# Designing a minibinder against a RimK/LysX family protein

The target is a RimK/LysX family protein from Actinomycetota, and the sequence used here may be just one domain of it.

Target sequence: MPTREPTPVLGWKEQASLPGWGIRRLRVKLDTGARSSAVHVRDLTVVGHHVVDGRELPILRFAVMLGRDRHARRRIVTAPAVGFRRVRDTGARAERRPVVRTRVVCGPLDRITDITVTDRTGMNFRMILGRSTLEGYLVDPGRGYRSTPAPPRRSAVEPQRRTPPRAVLPPPRRPPGDHPSVPDRKRHR

The site spans strands and loops rich in positive charge, including Lys13, Arg24, Arg25, Arg27, Arg68 and Arg73. Among these lie uncharged residues such as Leu66, Asn124, Tyr145 and Pro151. The binder has 64 residues and meets the site with two helices.

Starting binder: NKKLIRKIMKELKKAYKKIDKALSKIYERIEKSGDKKLLKEFEDFSTDIDNYYDDAQDDLQMLL

The predicted pose of the binder on its target:
């Protein structure tokens, strides 16, 4: 940001789109405690291979769940892996997760993003945006949906009348869920 | 009362599972119909319901 304008702020949760996968309005957690972005999927399989810089990497097929029922509401994605990321620092190949690349749009954020694919279920957020994706943005740990509205309605009326949200808990000093993080780059620049 | 909050979250989860299952059946029927416009509109509708549920769980979790 070359101007005096404030650094863009995202809420601790937002709705993102993944246009290359045809996904609109996916709840994402903005997780400054995570280095990399991740998506939780089901039915992750290898359906082919491709070569990048002399390396053979898998082409993956997986389901991004639109709901929690495993049988109907999902988006099937086929995407080439661009690499692997170690989940735990064991030094072995254990806990390696494939990485795919896609465009993520989340309010003012619009980036081609490397996303670790994890075959897990039951997560409250199917996708997290980590520090590598969030560089250049601030995250408000106390407010959700700062840069993207909650699901828009075609016939919406004043959703913000004099009745404040029923969530009577303003964001606590302790972040909701688990992973509070504040970007603190004192050495940047 | 944290015990009550956890009980409410559990009951809400049970109710949502029934709704989610019904939404999935409807989604499948619309998908088989080939009506792409209706499918897109229903995806948006059902996503709103999913997100409202998840936001309610976030709010309840903050009370713990």
């Amino acid at each position: 940001m070359p101007t005096r304008e404030p650094t863009p702020v995202l809420g601790w949760k937002e709705q993102a789109s993944l246009p290359g996968w045809g996904i609109r309005r996916l709840r994402v957690k903005l997780d400054t405690g995570a280095r990399s972005s991740a998506v939780h999927v089901r039915d992750l399989t290898v359906v082919g291979h491709h070569v990048v810089d002399g390396r053979e990497l898998p082409i993956l097929r997986f389901a991004v769940m639109l709901g929690r029922d495993r049988h109907a509401r999902r988006r099937i994605v086929t995407a080439p892996a661009v690499g692997f990321r170690r989940v735990r620092d064991t030094g072995a190949r254990a806990e390696r997760r494939p990485v795919v690349r896609t465009r993520v749009v989340c309010g003012p954020l619009d980036r081609i993003t490397d996303i670790t694919v994890t075959d897990r279920t039951g997560m409250n957020f199917r996708m997290i945006l980590g520090r590598s994706t969030l560089e250049g943005y601030l995250v408000d740990p106390g407010r959700g949906y700062r840069s993207t509205p909650a699901p828009p309605r075609r016939s919406a009326v004043e959703p913000q009348r004099r009745t404040p949200p029923r969530a009577v808990l303003p964001p606590p000093r302790r972040p909701p869920g688990d992973h509070p993080s504040v970007p603190d780059r004192k050495r940047h620049r | 009362n944290k015990k009550l909050i956890r009980k409410i979250m559990k009951e809400l989860k049970k109710a949502y599972k029934k709704i989610d299952k019904a939404l999935s059946k409807i989604y499948e029927r619309i998908e088989k119909s080939g009506d792409k416009k209706l499918l897109k509109e229903f995806e948006d509708f059902s996503t709103d319901i999913d997100n409202y549920y998840d936001d309610a769980q976030d709010d309840l979790q903050m009370l713990l």

Structures and outcomes alike are computed, not measured, so every statement about binding is a prediction from a modelled interface. Each trial makes one substitution in the working design, the best so far, and is compared with it.

## Trial 1: Ser24 to Trp

Q: Binder Ser24, on the first helix, only grazes the target's Asp69, Ala72 and Arg73. What happens if it becomes Trp?

A: The substitution is expected to hurt and is dropped. The variant has no reliable pose, so its contacts are unknown. The large ring may not fit so close to the target's loop.

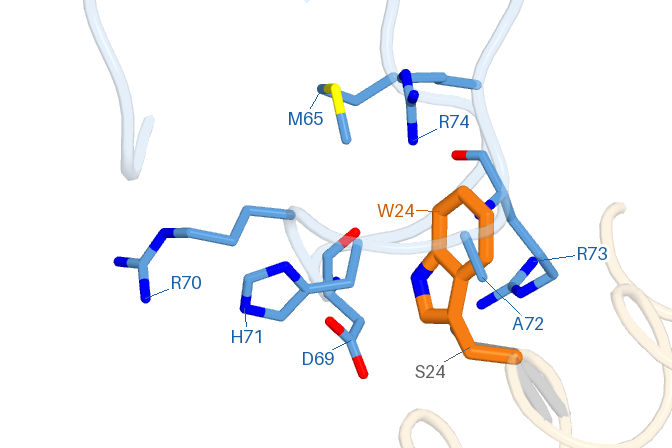
Ser24 to Trp, overlaid on the earlier pose near target Asp69, Ala72 and Arg73, with the old side chain gray, the new one orange and target residues blue. In every panel, a dashed line is a polar contact in that particular model; some don't hold up in repeat predictions, and the text doesn't count them.

## Trial 2: Lys21 to Tyr

Q: Binder Lys21, also on the first helix, makes only glancing contact with target Asp69. How does Tyr fare here?

A: The modelled interface holds about steady, and Lys stays. Tyr likewise just brushes Asp69, which suggests that the position is too peripheral to matter much.

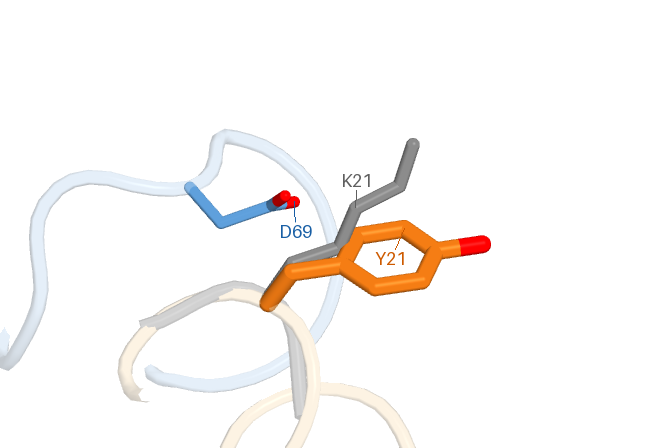
Lys21 to Tyr, with target Asp69.

## Trial 3: Met62 to Gln

Q: Binder Met62, near the end of the second helix, has no lasting contact with the target. What does Gln do in its place?

A: Little change is expected, so Met remains. Gln touches target Trp12 faintly, probably too faintly to contribute.

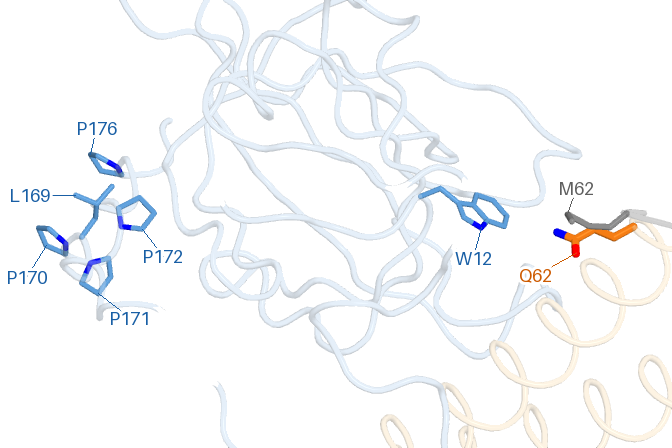
Met62 to Gln, with target Trp12, Leu169 and nearby prolines.

## Trial 4: Leu63 to Phe

Q: Neighbouring binder residue Leu63 also makes no consistent target contact. What follows from changing it to Phe?

A: Predicted binding is much the same, and Leu is kept. Phe finds no steady partner either, and a larger hydrophobic surface presumably offers little without something to rest against.

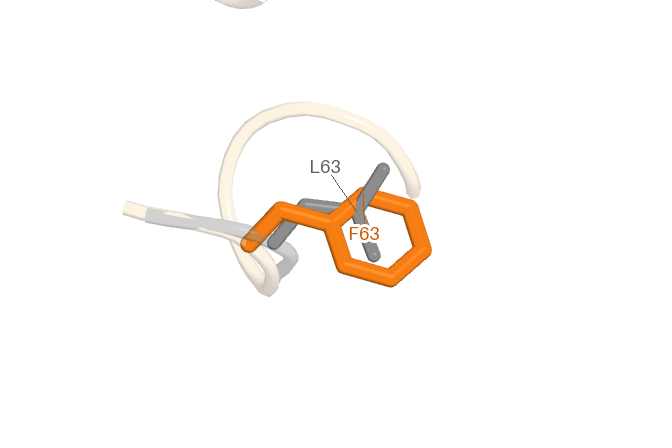
Leu63 to Phe, with the old binder overlaid on the new pose and no target residue near enough to draw.

## Trial 5: Ser24 to Lys

Q: Binder Ser24 lightly touches target Asp69, Ala72 and Arg73. How does the design respond to Lys here?

A: The modelled interface deteriorates, and Ser stays. Again, no dependable pose emerges. Repulsion from Arg73 could contribute, but since neutral Trp also fares worse, limited room is the simpler inference.

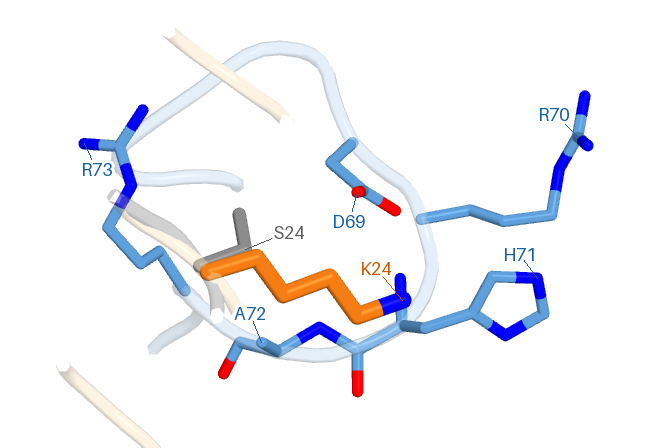
Ser24 to Lys, overlaid on the earlier pose beside target Asp69, Ala72 and Arg73.

## Trial 6: Asp59 to Glu

Q: Binder Asp59, on the second helix, has no stable partner on the target. What is the effect of Glu, with the same charge and a longer reach?

A: It is expected neither to help nor to hurt, and is not kept. The pose shifts, but Glu still forms no steady contact.

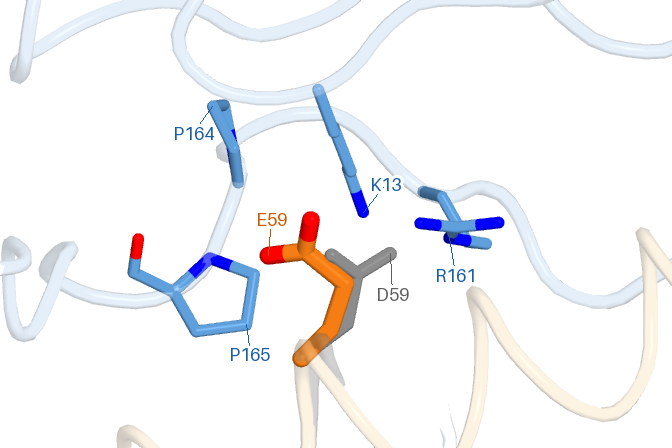
Asp59 to Glu, with the old binder overlaid on the new pose and target Lys13, Arg161, Pro164 and Pro165 shown.

## Trial 7: Asp48 to Trp

Q: Binder Asp48, midway along the second helix, forms a salt bridge with target Arg25. What happens with Trp?

A: The modelled interface is about as good as before, so Asp remains. Trp lies against target Arg25 and Pro152, and this packing may roughly offset the lost charge pair.

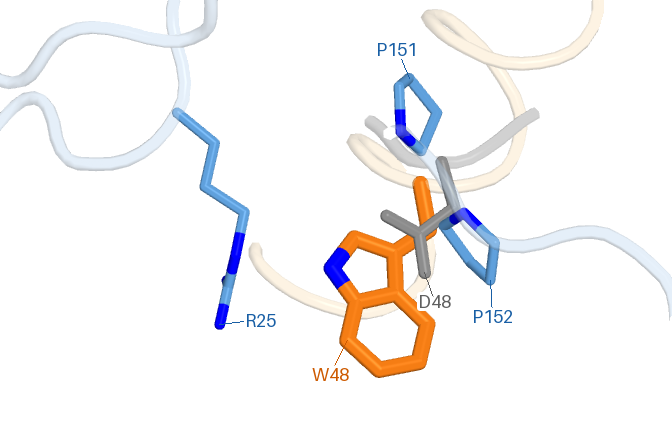
Asp48 to Trp, with target Arg25, Pro151 and Pro152.

## Trial 8: Asp54 to Leu

Q: Binder Asp54, on the second helix, rests against target Arg27 and forms salt bridges with it and Arg68. How does Leu compare?

A: The modelled interface improves greatly, and Leu54 enters the working design. Leu packs against target Arg27, Arg68 and Asn124, while binder Asp44 loses its packing on target Arg25.

Arginine offers a hydrocarbon stem and a flat face as well as a charge. Leu probably covers such surfaces well, while avoiding the cost of stripping water from a carboxylate.

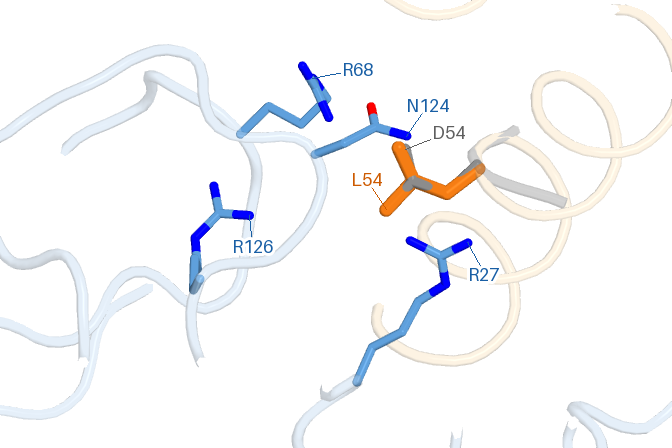
Asp54 to Leu, among target Arg27, Arg68, Asn124 and Arg126.

## Trial 9: Asp55 to Glu

Q: Binder Asp55 forms salt bridges with target Lys13 and Arg27, and both hydrogen-bonds to and leans on Tyr145. What does lengthening it to Glu do?

A: No real change in binding is predicted, and Asp stays. Glu preserves those contacts, adds a salt bridge with target Arg153 and meets Pro151, while binder Asp58 loses its packing on target Trp12. Either acid seems to serve, and extra contacts need not mean a better design.

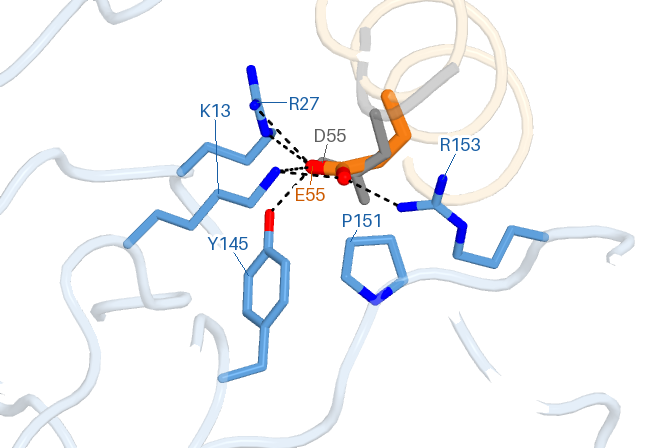
Asp55 to Glu, with target Lys13, Arg27, Tyr145, Pro151 and Arg153.

## Trial 10: Asp44 to Tyr

Q: Binder Asp44, on the second helix, forms salt bridges with target Arg24 and Arg25, plus a backbone hydrogen bond with Arg25. How does Tyr fare?

A: This substitution is expected to hurt badly and is discarded. Tyr hydrogen-bonds to and packs against Arg24, but the salt bridges are gone. Binder Asn51 also trades its hydrogen bond to target Gln15 for one to the backbone of Arg25. Gains elsewhere, including a salt bridge from binder Asp59 to target Arg153, do not compensate. The adjacent arginines probably favor a compact negative partner.

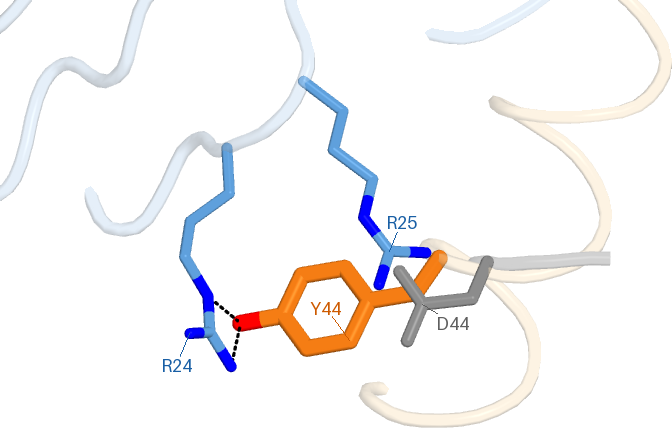
Asp44 to Tyr, beside target Arg24 and Arg25.

## Trial 11: Asn51 to Pro

Q: Binder Asn51, within the second helix, hydrogen-bonds to target Gln15 and sits against Arg27 and Pro151. What comes of Pro here?

A: The modelled interface deteriorates sharply, so Asn is retained. Pro keeps only the contact with Pro151. The pose shifts, and on the first helix Asp20 and Tyr27 lose their contacts with target Arg73. Proline lacks the backbone NH that a helix relies on, so distortion may matter as much as the missing amide side chain.

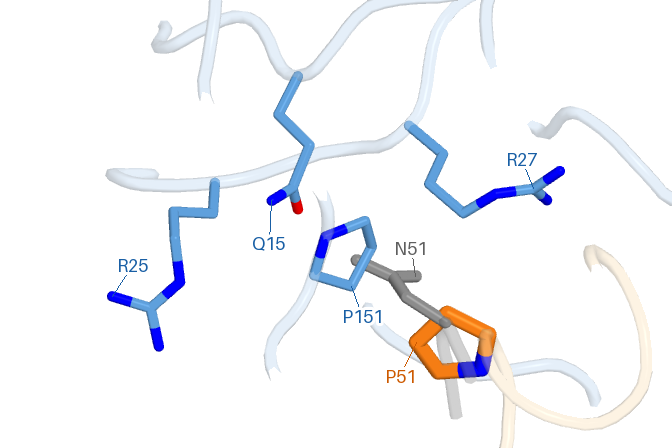
Asn51 to Pro, with target Gln15, Arg25, Arg27 and Pro151.

## Trial 12: Leu23 to Tyr

Q: Binder Leu23, on the first helix, lies against target Arg73. What changes with Tyr?

A: Predicted binding suffers, and Leu stays. Tyr still packs against Arg73, and binder Asp44 and Asn51 gain contacts with target Arg25. These contacts do not explain the decline.

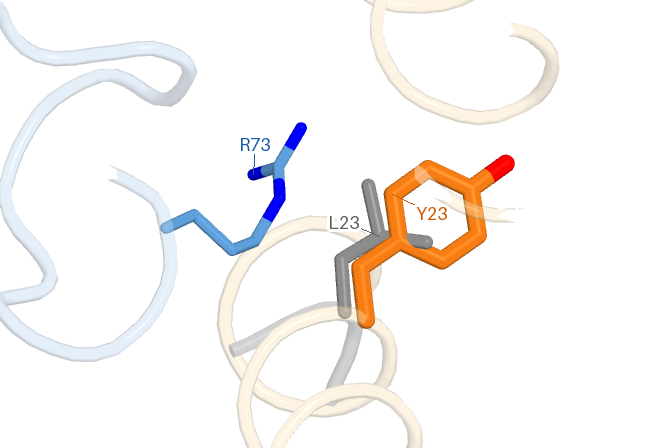
Leu23 to Tyr, next to target Arg73.

## Trial 13: Asp58 to Asn

Q: Binder Asp58, late in the second helix, touches target Trp12 and forms salt bridges with Lys13 and Arg27. What does the similarly shaped, neutral Asn do?

A: It is expected to help, and Asn58 joins Leu54 in the working design. Asn hydrogen-bonds to target Lys13 and settles against Phe125. Elsewhere, binder Ser24 gains a hydrogen bond to target Arg73 as Ser46 loses one, and binder Asp44 and Asp48 pick up packing on target Arg25.

With Asp55 already pairing with target Lys13 and Arg27, another acid may be unnecessary, and an amide may sit more comfortably beside an aromatic ring.

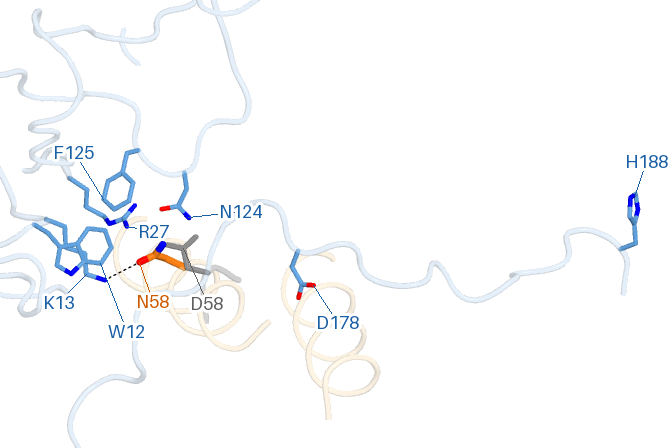
Asp58 to Asn, with target Trp12, Lys13, Arg27, Asn124 and Phe125.

## Trial 14: Asp50 to Gln

Q: In the working design, Asp50 of the second helix only skims target Leu66 and Gly67. How does Gln fare there?

A: A large loss in binding is predicted, and Gln is not adopted. It packs against Gly67, but binder Leu23, Asp48 and Asp55 lose their packing on target Arg73, Arg25 and Arg27, respectively. Gln may give up the charge while adding too little contact in return, though the size of the drop is hard to explain.

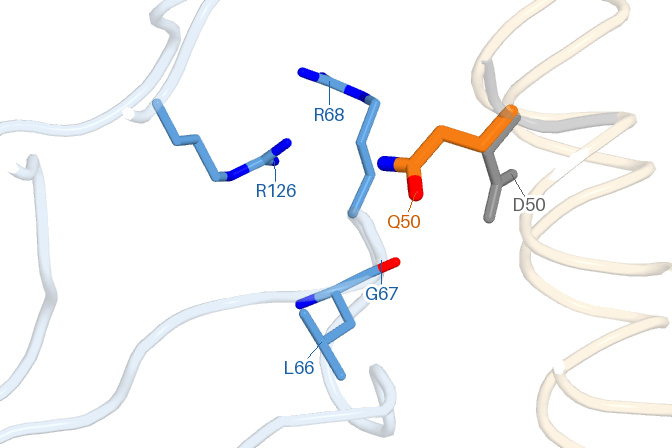
Asp50 to Gln, with the old binder overlaid on the new pose near target Leu66, Gly67, Arg68 and Arg126.

## Trial 15: Asp50 to Tyr

Q: Binder Asp50 has the same light contact with target Leu66 and Gly67. How does Tyr fare there?

A: The modelled interface improves, and Tyr50 is carried forward. Its ring lies along target Leu66, Gly67 and Arg68, and it hydrogen-bonds to Arg126. The pose shifts: binder Lys17 meets target Arg68 despite their like charges, Asp48 bonds to the backbone of target Arg153, and Asp44 loses its salt bridge with target Arg25.

Gln and Tyr both remove the charge, so that alone cannot explain the gain. More likely, the broad ring covers the loop in a way Gln cannot.

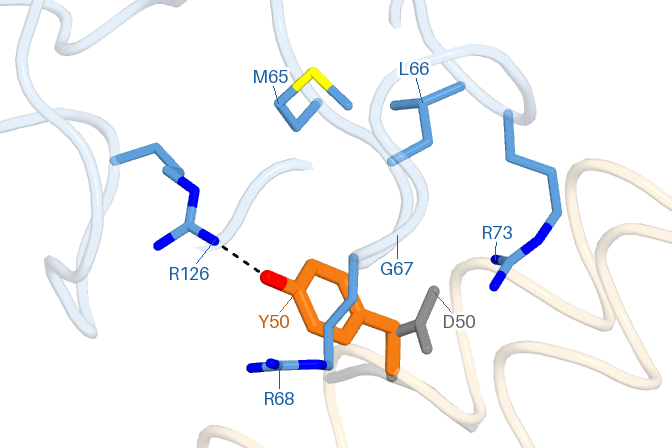
Asp50 to Tyr, with target Leu66, Gly67, Arg68 and Arg126.

## The resulting design

The best design combines Asp50 to Tyr, Asp54 to Leu and Asp58 to Asn. Its interface is modelled with confidence, and it is expected to bind far better than the starting design.

Final binder: NKKLIRKIMKELKKAYKKIDKALSKIYERIEKSGDKKLLKEFEDFSTDIYNYYLDAQNDLQMLL

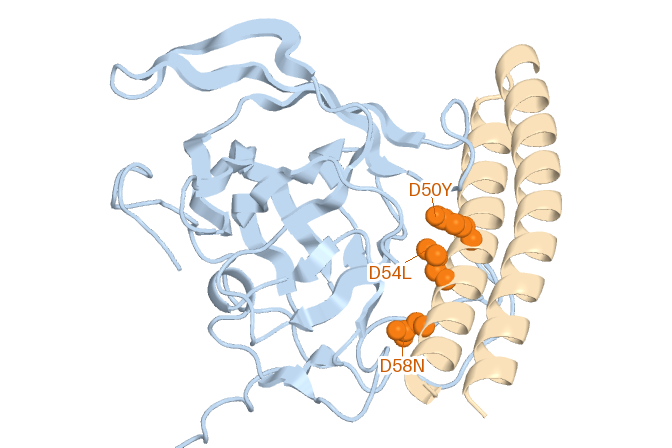
The whole final complex, with the target pale blue, the binder pale orange and the substituted side chains as orange spheres.

## What this target wants from a binder

Despite the site's positive charge, the predictions favor uncharged side chains along one stretch of the binder's second helix. That means Tyr at 50 against the target's Leu66 to Arg68 loop, hydrophobic Leu at 54 against target Arg27 and Asn124, and Asn at 58 beside target Lys13 and Phe125.

Acids still have a place. The predictions favor keeping binder Asp44 near target Arg24, and accept Asp or Glu at 55, facing target Lys13 and Arg27. Binder Asp20 and Glu43 also form modelled salt bridges but are untested. Binder Asn51 is best retained against target Gln15, as are Leu23 and the small Ser24 beside target Arg73.

The substitutions tried at binder positions 21, 48, 59, 62 and 63 make little predicted difference. The models argue against long or bulky side chains at 24, Tyr at 23 or 44, Gln at 50, and a helix-breaking Pro at 51.